Researcher: The target is an anti-anti-sigma factor from Carboxydocella, possibly one domain of it: MLQVEKERLGERALIKISGALDLGTADAFKQQLVPLLLGETEVVFNFCGVKFIDSTGMGAVLDFLEELTLLGVTVTGWEIGPTLFEILQLLGMVVPAENGWVLKATDKEIPLALVCRDQ

The starting binder is a nanobody: QVQLQESGGGLVQAGGSLRLSCAASGRTDSIFAMGWFRQAPGKEREFVAAIIWKIGYTKYVDSVKGRFTISRDNSKNTVYLEMNSLKPEDTAVYYCGASVEPGFGFSREGFYNYWGQGTQVTVSS

Predicted structure:
């Protein structure tokens, strides 16, 4: 099961994602997010509630980030745990920074906060 | 350096099938994603399908969903486009592209660093 919630972070939105990201939930992920992003210009994603993610789920997230650009929405940060971090490392997308990590993709760098506690 | 070679194009009747191949050579260990684009006469080059190499995620333009399938064979460094239920509107030169930089934006031409020469697909009514 997948859940997506929005909280206000000043002028930005915090989008909290929980549950599973896989072939069975990838469409629901996109469908739940689009209405929450109407009227937003900057967002932070929090994946701490994600209990399971596979290659299909990761691909869907990456694909959706491109669609955010088309919607005029800027992702200013990702809050993640060890599992998602390792997948991003496998993809070659994690680069060290002075105070942590950045997600590097083509011509963009997005701060990564490795802040989620394992359960 | 990555070199791409398309094959499998041709003439086919509407409703028919073709399988395109794109063989990669050179520094193929650097490939992040591969995709198919097409260009019909008088139109811009448009996205058809893409696959993220290491994880197998696929994306399609809506007009080909359910009819086209992109796949890969890592042992041959080759990506395929299986095209079924072909329509005259699918007539175009099909190009294979490869990206060597991690990223998102798989439907954009600018995402891809290397291109093949193209292969003609013609669907007759």
């Amino acid at each position: 099961m997948l859940q997506v919630e929005k909280e206000r972070l000043g002028e930005r939105a915090l989008i909290k994602i929980s549950g599973a990201l896989d072939l069975g939930t990838a469409d629901a992920f996109k469908q739940q997010l689009v209405p929450l992003l109407l009227g937003e210009t900057e967002v932070v994603f929090n994946f701490c509630g994600v209990k399971f993610i596979d290659s299909t789920g990761m691909g869907a997230v990456l694909d959706f980030l491109e669609e955010l650009t088309l919607l005029g929405v800027t992702v200013t940060g990702w809050e993640i745990g060890p599992t998602l971090f390792e997948i991003l490392q496998l993809l070659g997308m994690v680069v060290p920074a002075e105070n942590g990590w950045v997600l590097k993709a083509t011509d963009k760098e997005i701060p990564l906060a490795l802040v989620c506690r394992d359960q | 350096q990555v070199q791409l070679q398309e094959s499998g194009g041709g003439l086919v009747q509407a409703g028919g099938s073709l399988r395109l191949s794109c063989a990669a050579s050179g520094r193929t260990d650097s490939i992040f994603a591969m995709g198919w684009f097409r260009q019909a006469p008088g139109k811009e080059r448009e996205f058809v399908a893409a696959i993220i190499w290491k994880i197998g995620y696929t994306k399609y333009v809506d007009s080909v969903k359910g009819r086209f399938t992109i796949s890969r064979d890592n042992s041959k460094n080759t990506v395929y486009l299986e095209m079924n239920s072909l329509k005259p509107e699918d007539t175009a030169v099909y190009y294979c592209g490869a990206s060597v930089e991690p990223g998102f934006g798989f439907s954009r031409e600018g995402f891809y660093n290397y291109w093949g020469q193209g292969t003609q697909v013609t669907v007759s009514s």

Where do they meet?

Modeller: Mainly along the target's helix from S55 to E66, and around target L91 and M93. The binder's CDR2 loop covers one end of that helix and CDR3 the other. Numbering is sequential along each chain, and mutations always refer to the binder. Every structure and binding effect here is a prediction, with nothing measured.

Researcher: What about D29F+Y57F? D29 has no lasting contact, while Y57 lies against target G59, A60 and D63 and hydrogen-bonds to D63.

Modeller: The pair is predicted to be tolerated, with no gain, so the starting design remains the reference, our best so far. F29 makes no contact either. F57 keeps the packing without the hydrogen bond, suggesting that the ring matters more than the hydroxyl.

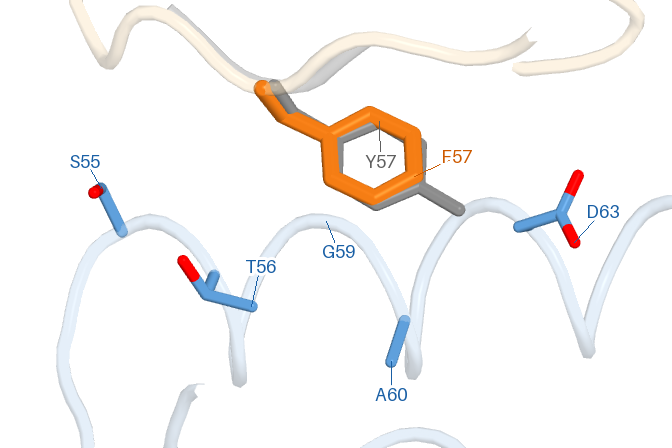
Y57F beside target S55, T56, G59, A60 and D63, with the old side chain gray, the new one orange and target residues blue. Here and below, any dashes link polar atoms that lie close in one sampled model; some don't hold up in repeat predictions, and the text doesn't count them.

Researcher: And I55S+G103M? I55 rests on target S55 and L91, its backbone bonding to S55. G103 grazes target M93, A105 and T106.

Modeller: The predicted effect is strongly negative, and no reliable binding arrangement emerges. Serine gives up hydrophobic surface, while methionine may crowd the loop. Either could be responsible.

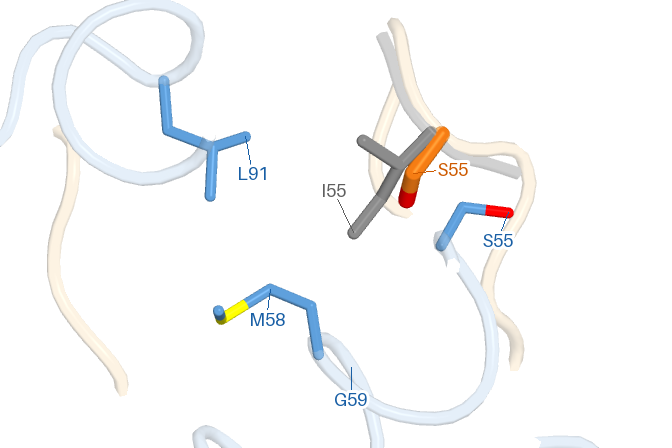
I55S, overlaid on the reference pose, with target S55, M58, G59 and L91.

Researcher: How does G105L fare? That glycine only brushes target E66.

Modeller: Predicted affinity is essentially unchanged, and the reference stays. Leucine settles against target E66, which also gains a salt bridge from binder K59 and a hydrogen bond from binder S107. There is evidently room for a side chain, but the extra contacts bring no clear benefit.

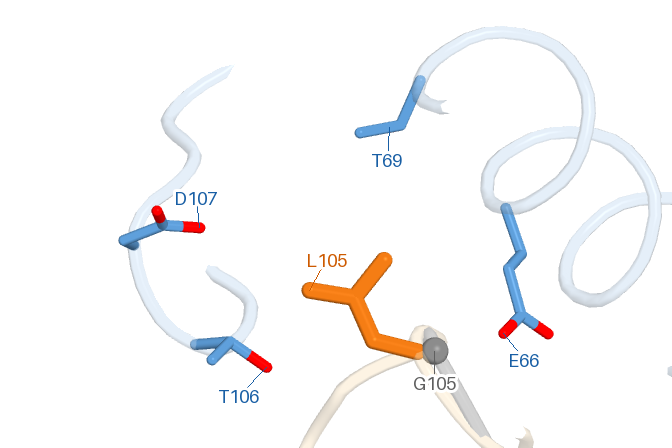
G105L with target E66, T69, T106 and D107.

Researcher: What does Y57K do, replacing the ring over target G59, A60 and D63?

Modeller: The modelled interface deteriorates sharply, leaving no dependable pose. Lysine could in principle pair with target D63, but glycine and alanine leave a flat patch on the helix, which a ring probably covers better than a flexible, charged chain.

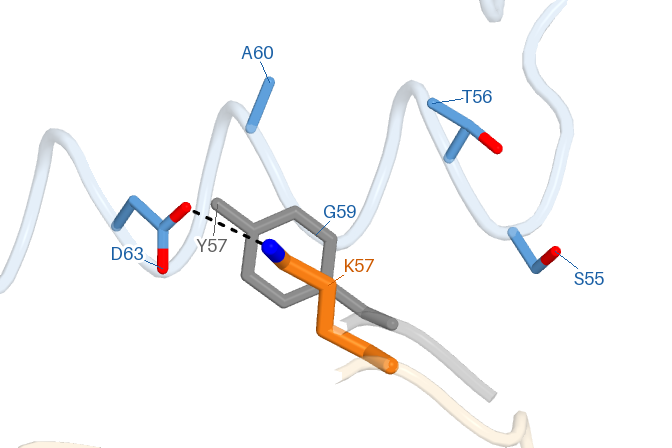
Y57K with target S55, T56, G59, A60 and D63.

Researcher: Take I55L+Y57Q, changing both the contact with target S55 and L91 and that ring.

Modeller: This mutant is predicted to be very damaging, and its placement is uncertain. I suspect the lost ring, given the lysine result, but leucine's share cannot be separated.

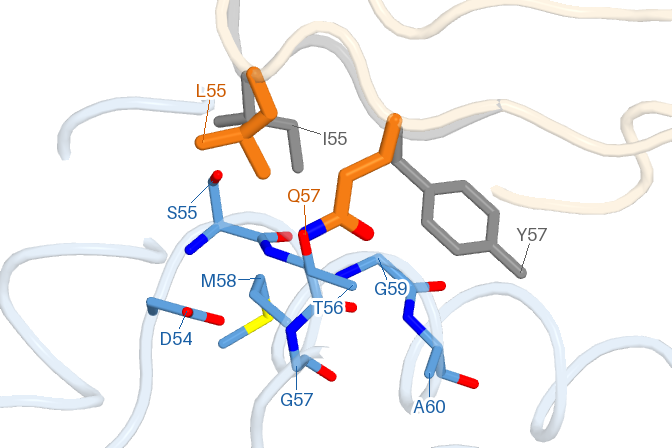
I55L+Y57Q, overlaid on the reference pose, with target residues D54 through A60.

Researcher: What about D29F alone, at a position with no steady contact?

Modeller: The predicted effect is neutral, and it is not kept. Phenylalanine finds no partner either. This also suggests that Y57F is harmless in itself.

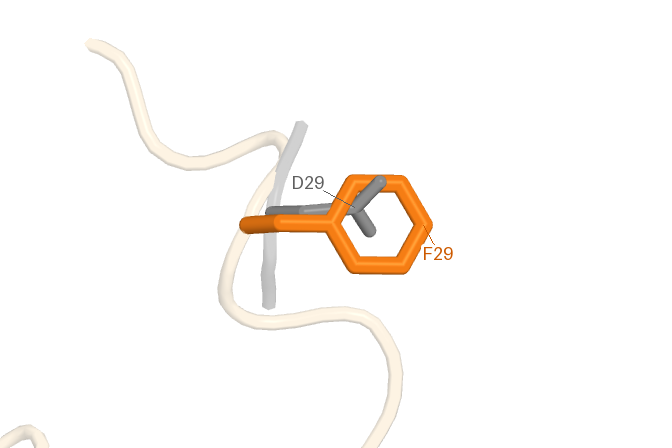
D29F, with no target residue near enough to draw.

Researcher: Consider F104I+G105N+F106L. F104 nestles among target L62, L65, E66, M93, A105 and K108. G105 skims target E66, and F106 leans on target L62 and D63.

Modeller: Predicted affinity falls. I104 retains only target L62, L65 and E66, N105 lightly touches target E66 and T106, and L106 loses steady contact. Binder F32 picks up target M93, but shrinking both rings probably costs more. No single mutation can be blamed.

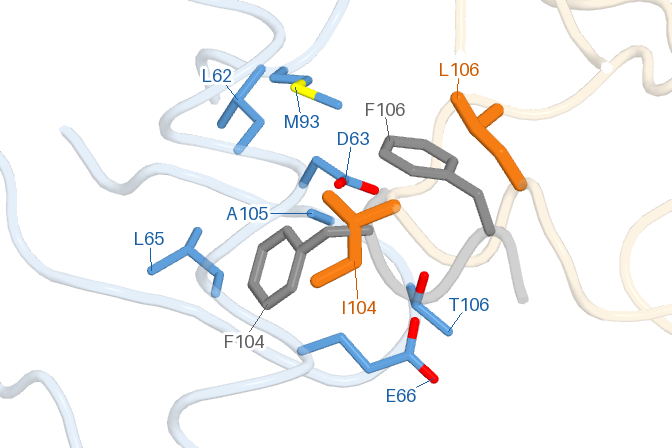
F104I and F106L with target L62, D63, L65, E66, M93, A105 and T106.

Researcher: And Y57S+R108Y? Y57 covers target G59, A60 and D63, and R108 forms a salt bridge with target E66.

Modeller: The predicted effect is heavily negative, with no convincing pose. The ring and the charge pair disappear together, and either loss might account for it.

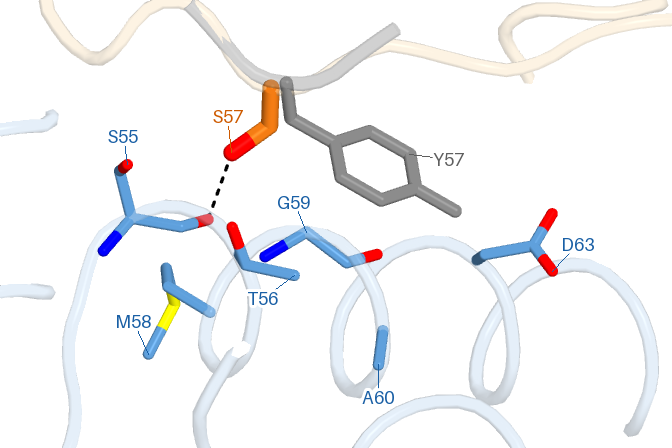
Y57S with target S55, T56, M58, G59, A60 and D63.

Researcher: What happens with I55L+F104I? I55 touches target S55 and L91, and F104 occupies the hollow by target L62, L65 and M93.

Modeller: The modelled interface improves, and this becomes the reference. L55 keeps its predecessor's contacts and adds target M58. I104 stays in the hollow, though off M93, and its backbone bonds to target T106 as binder P102 loses its bond there. Binder Y57 gains a hydrogen bond to target K30. Both loops may seat better, but the credit belongs to the pair. Each mutation also appears in an earlier unfavorable mutant, so combinations can hide useful changes.

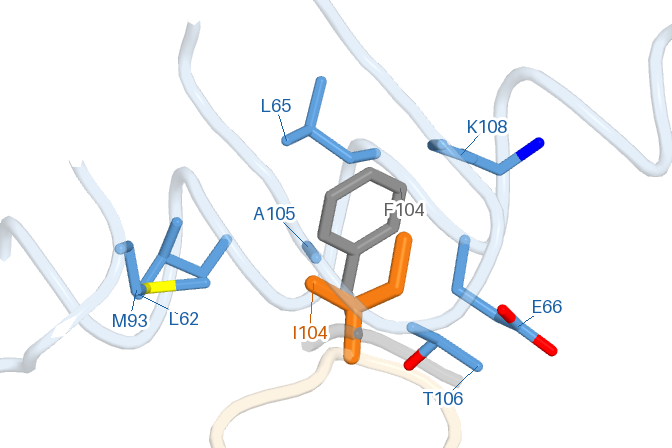
F104I with target L62, L65, E66, M93, A105, T106 and K108.

Researcher: How about G105E, at the glycine bordering target E66?

Modeller: Predicted affinity falls steeply, and the binder has no well-defined position. Since leucine fits here in the starting design, size is a less likely cause than repulsion from target E66.

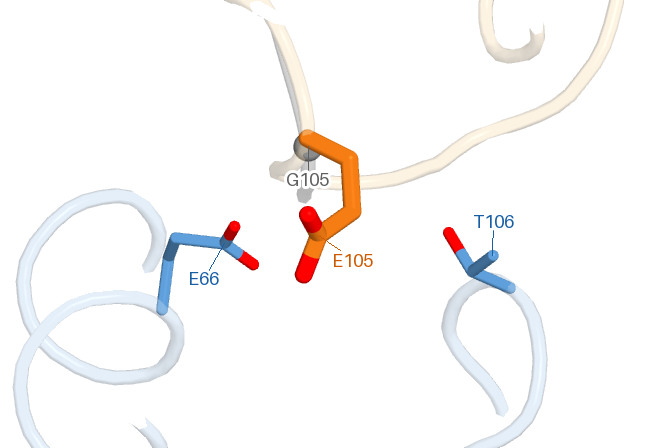
G105E, overlaid on the reference pose, with target E66 and T106.

Researcher: Take L55I+Y57W+G103Q. L55 contacts target S55, M58 and L91. Y57 lies on the helix, bonding to target K30 and D63, and G103 grazes target M93, A105 and T106.

Modeller: Together they are predicted to be severely damaging, with no trustworthy pose. Isoleucine merely restores the starting residue, so an oversized tryptophan or a crowding glutamine seems the likelier cause.

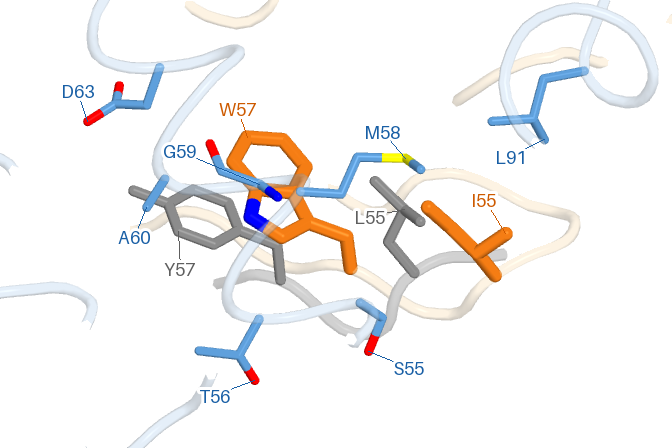
L55I and Y57W with target S55, T56, M58, G59, A60, D63 and L91.

Researcher: And F32Y? In the reference, this CDR1 ring only just reaches target L91.

Modeller: It is predicted to be tolerated, without displacing the reference. Tyrosine brushes target L62, L91 and M93, while binder Y57 loses its bond to target K30. Those nonpolar neighbors probably offer a hydroxyl little.

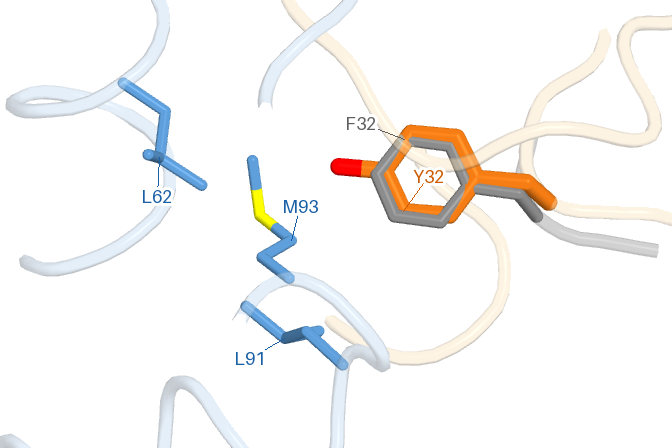
F32Y with target L62, L91 and M93.

Researcher: What of I31T+K54I+S99K? I31 and S99 have no stable contacts, and K54 skims target L90 and L91.

Modeller: Predicted affinity rises, and all three enter the reference. I54 rests on target L91, a plausible gain from putting a hydrophobic residue beside leucine, though its effect is not isolated. T31 and K99 make no steady contact. In CDR3, the F106 backbone and S107 now hydrogen-bond to target E66. Meanwhile binder R108 loses its salt bridge to E66, binder F106 leaves target D63, and binder I104 leaves target K108.

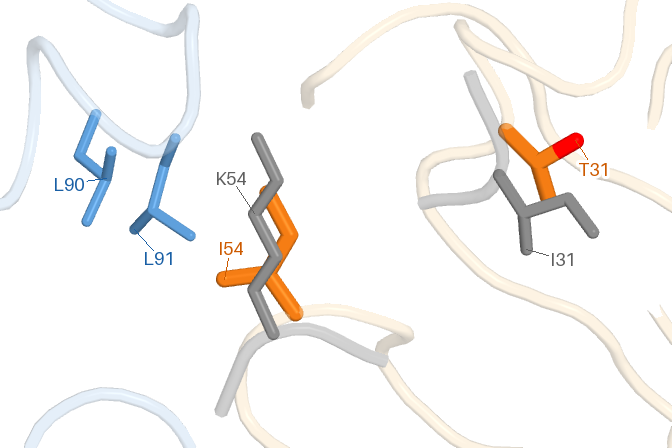
K54I and I31T with target L90 and L91.

Researcher: Consider L55V+G105Q+R108V. L55 sits against target S55, M58 and L91. G105 lightly touches target E66 and T106, and R108 target E66 and L70.

Modeller: The modelled interface deteriorates badly, and no credible pose remains. Valine shortens the reach at 55, glutamine adds a polar group at 105, and 108 loses its charge near an acidic surface. Any of these might contribute.

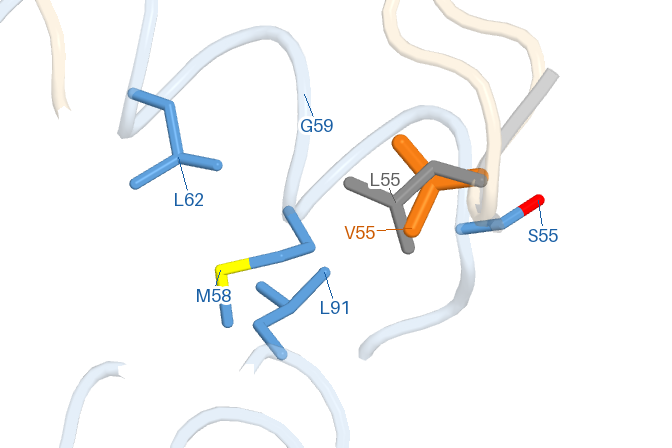
L55V with target S55, M58, G59, L62 and L91.

Researcher: What does F111D do? The ring makes only glancing contact with target E66 and T106.

Modeller: It is predicted to be advantageous and joins the reference. Aspartate sits against target T106 and hydrogen-bonds to it. Binder I104 gains contact with target L103 and backbone-to-backbone bonds with target K104 and T106. That pairing probably outweighs the like charge near target E66, and the loss of target L91 contact by binder F32 and L55.

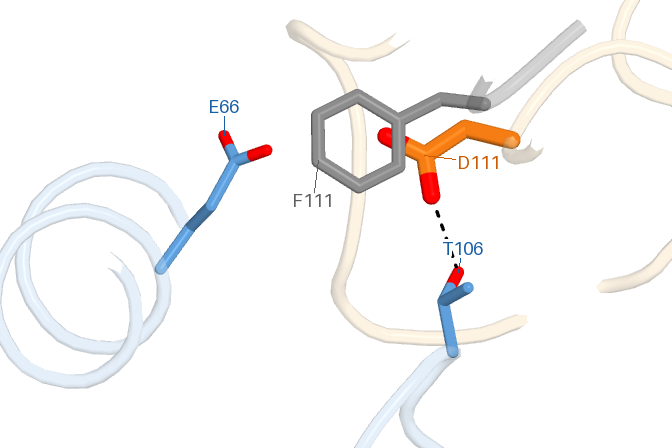
F111D with target E66 and T106.

Researcher: And G105N alone, where the glycine grazes target E66 and T106?

Modeller: The predicted effect is strongly negative. Asparagine merely brushes target E66 and D107. Binder L55 regains target L91, but binder I104 loses target M93, L103 and the backbone bond to K104. A polar side chain here seems to unseat the loop without earning a bond in return.

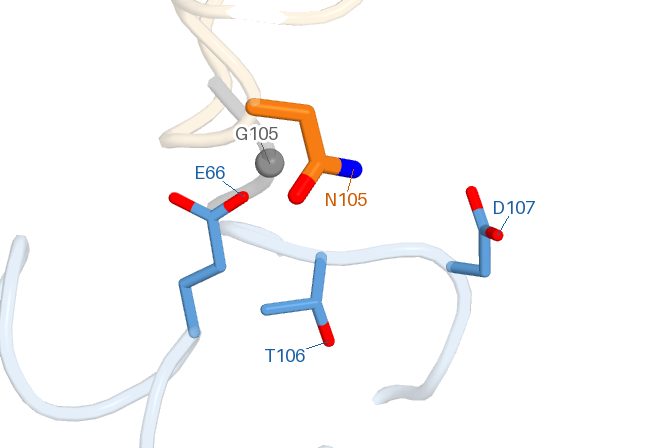
G105N with target E66, T106 and D107.

Researcher: How does S107T fare? The serine bonds to target E66 through both backbone and side chain.

Modeller: Predicted affinity falls a long way. Threonine keeps the side-chain bond but loses the backbone one. Again binder I104 slips from target M93, L103 and K104 as binder L55 returns to target L91. The added methyl may disturb the loop's shape.

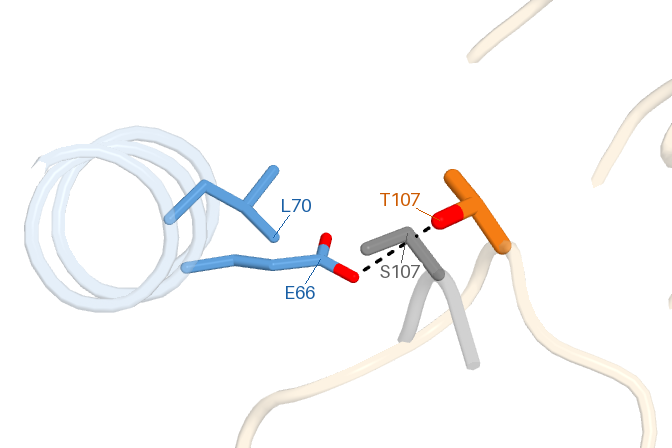
S107T with target E66 and L70.

Researcher: What about R108Y? The arginine now lies on target L70 and forms a salt bridge with target D107.

Modeller: The modelled interface deteriorates. Tyrosine only skims target E66 and L70, and the salt bridge is gone. Binder F32 and L55 recover target L91, but binder I104 suffers the same losses. The arginine probably helps hold CDR3 in place.

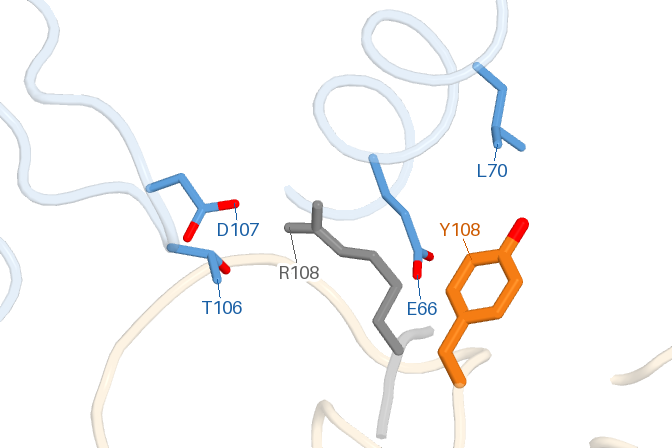
R108Y with target E66, L70, T106 and D107.

Researcher: Which design comes out best?

Modeller: The one carrying I31T+K54I+I55L+S99K+F104I+F111D. It has a confidently modelled interface and is predicted to bind far better than the start.

Its sequence is: QVQLQESGGGLVQAGGSLRLSCAASGRTDSTFAMGWFRQAPGKEREFVAAIIWILGYTKYVDSVKGRFTISRDNSKNTVYLEMNSLKPEDTAVYYCGAKVEPGIGFSREGDYNYWGQGTQVTVSS

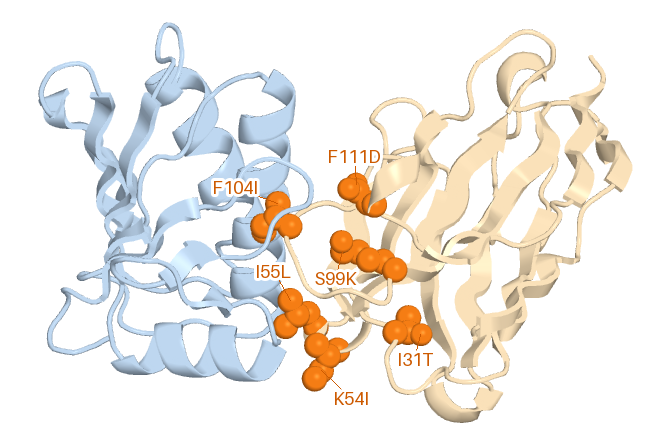
The final complex, with the target pale blue, the binder pale orange and side chains that differ from the start as orange spheres.

Researcher: So what does this target want from a binder?

Modeller: The predictions favor nonpolar cover along its helix, with polar partners for its acids. In CDR2, that means leucine at 55 against target S55 and M58, a tyrosine or phenylalanine ring at 57 over target G59 and A60, and K59 pairing with target D63 and E66.

In CDR3, they favor isoleucine at 104 among target L62, L65 and M93, with its backbone paired to target K104 and T106. Binder F106 covers target L62, serine at 107 bonds to target E66, arginine at 108 meets target D107, and aspartate at 111 bonds to target T106. The preferences at 55, 104 and 106 rest on combined mutations, so they are less certain.

They disfavor lysine at 57, glutamate or asparagine at 105, threonine at 107 and tyrosine at 108. Glycine is the cautious choice at 105, though leucine is tolerated in the starting design, and also at 103, where larger residues appear only in unfavorable combinations.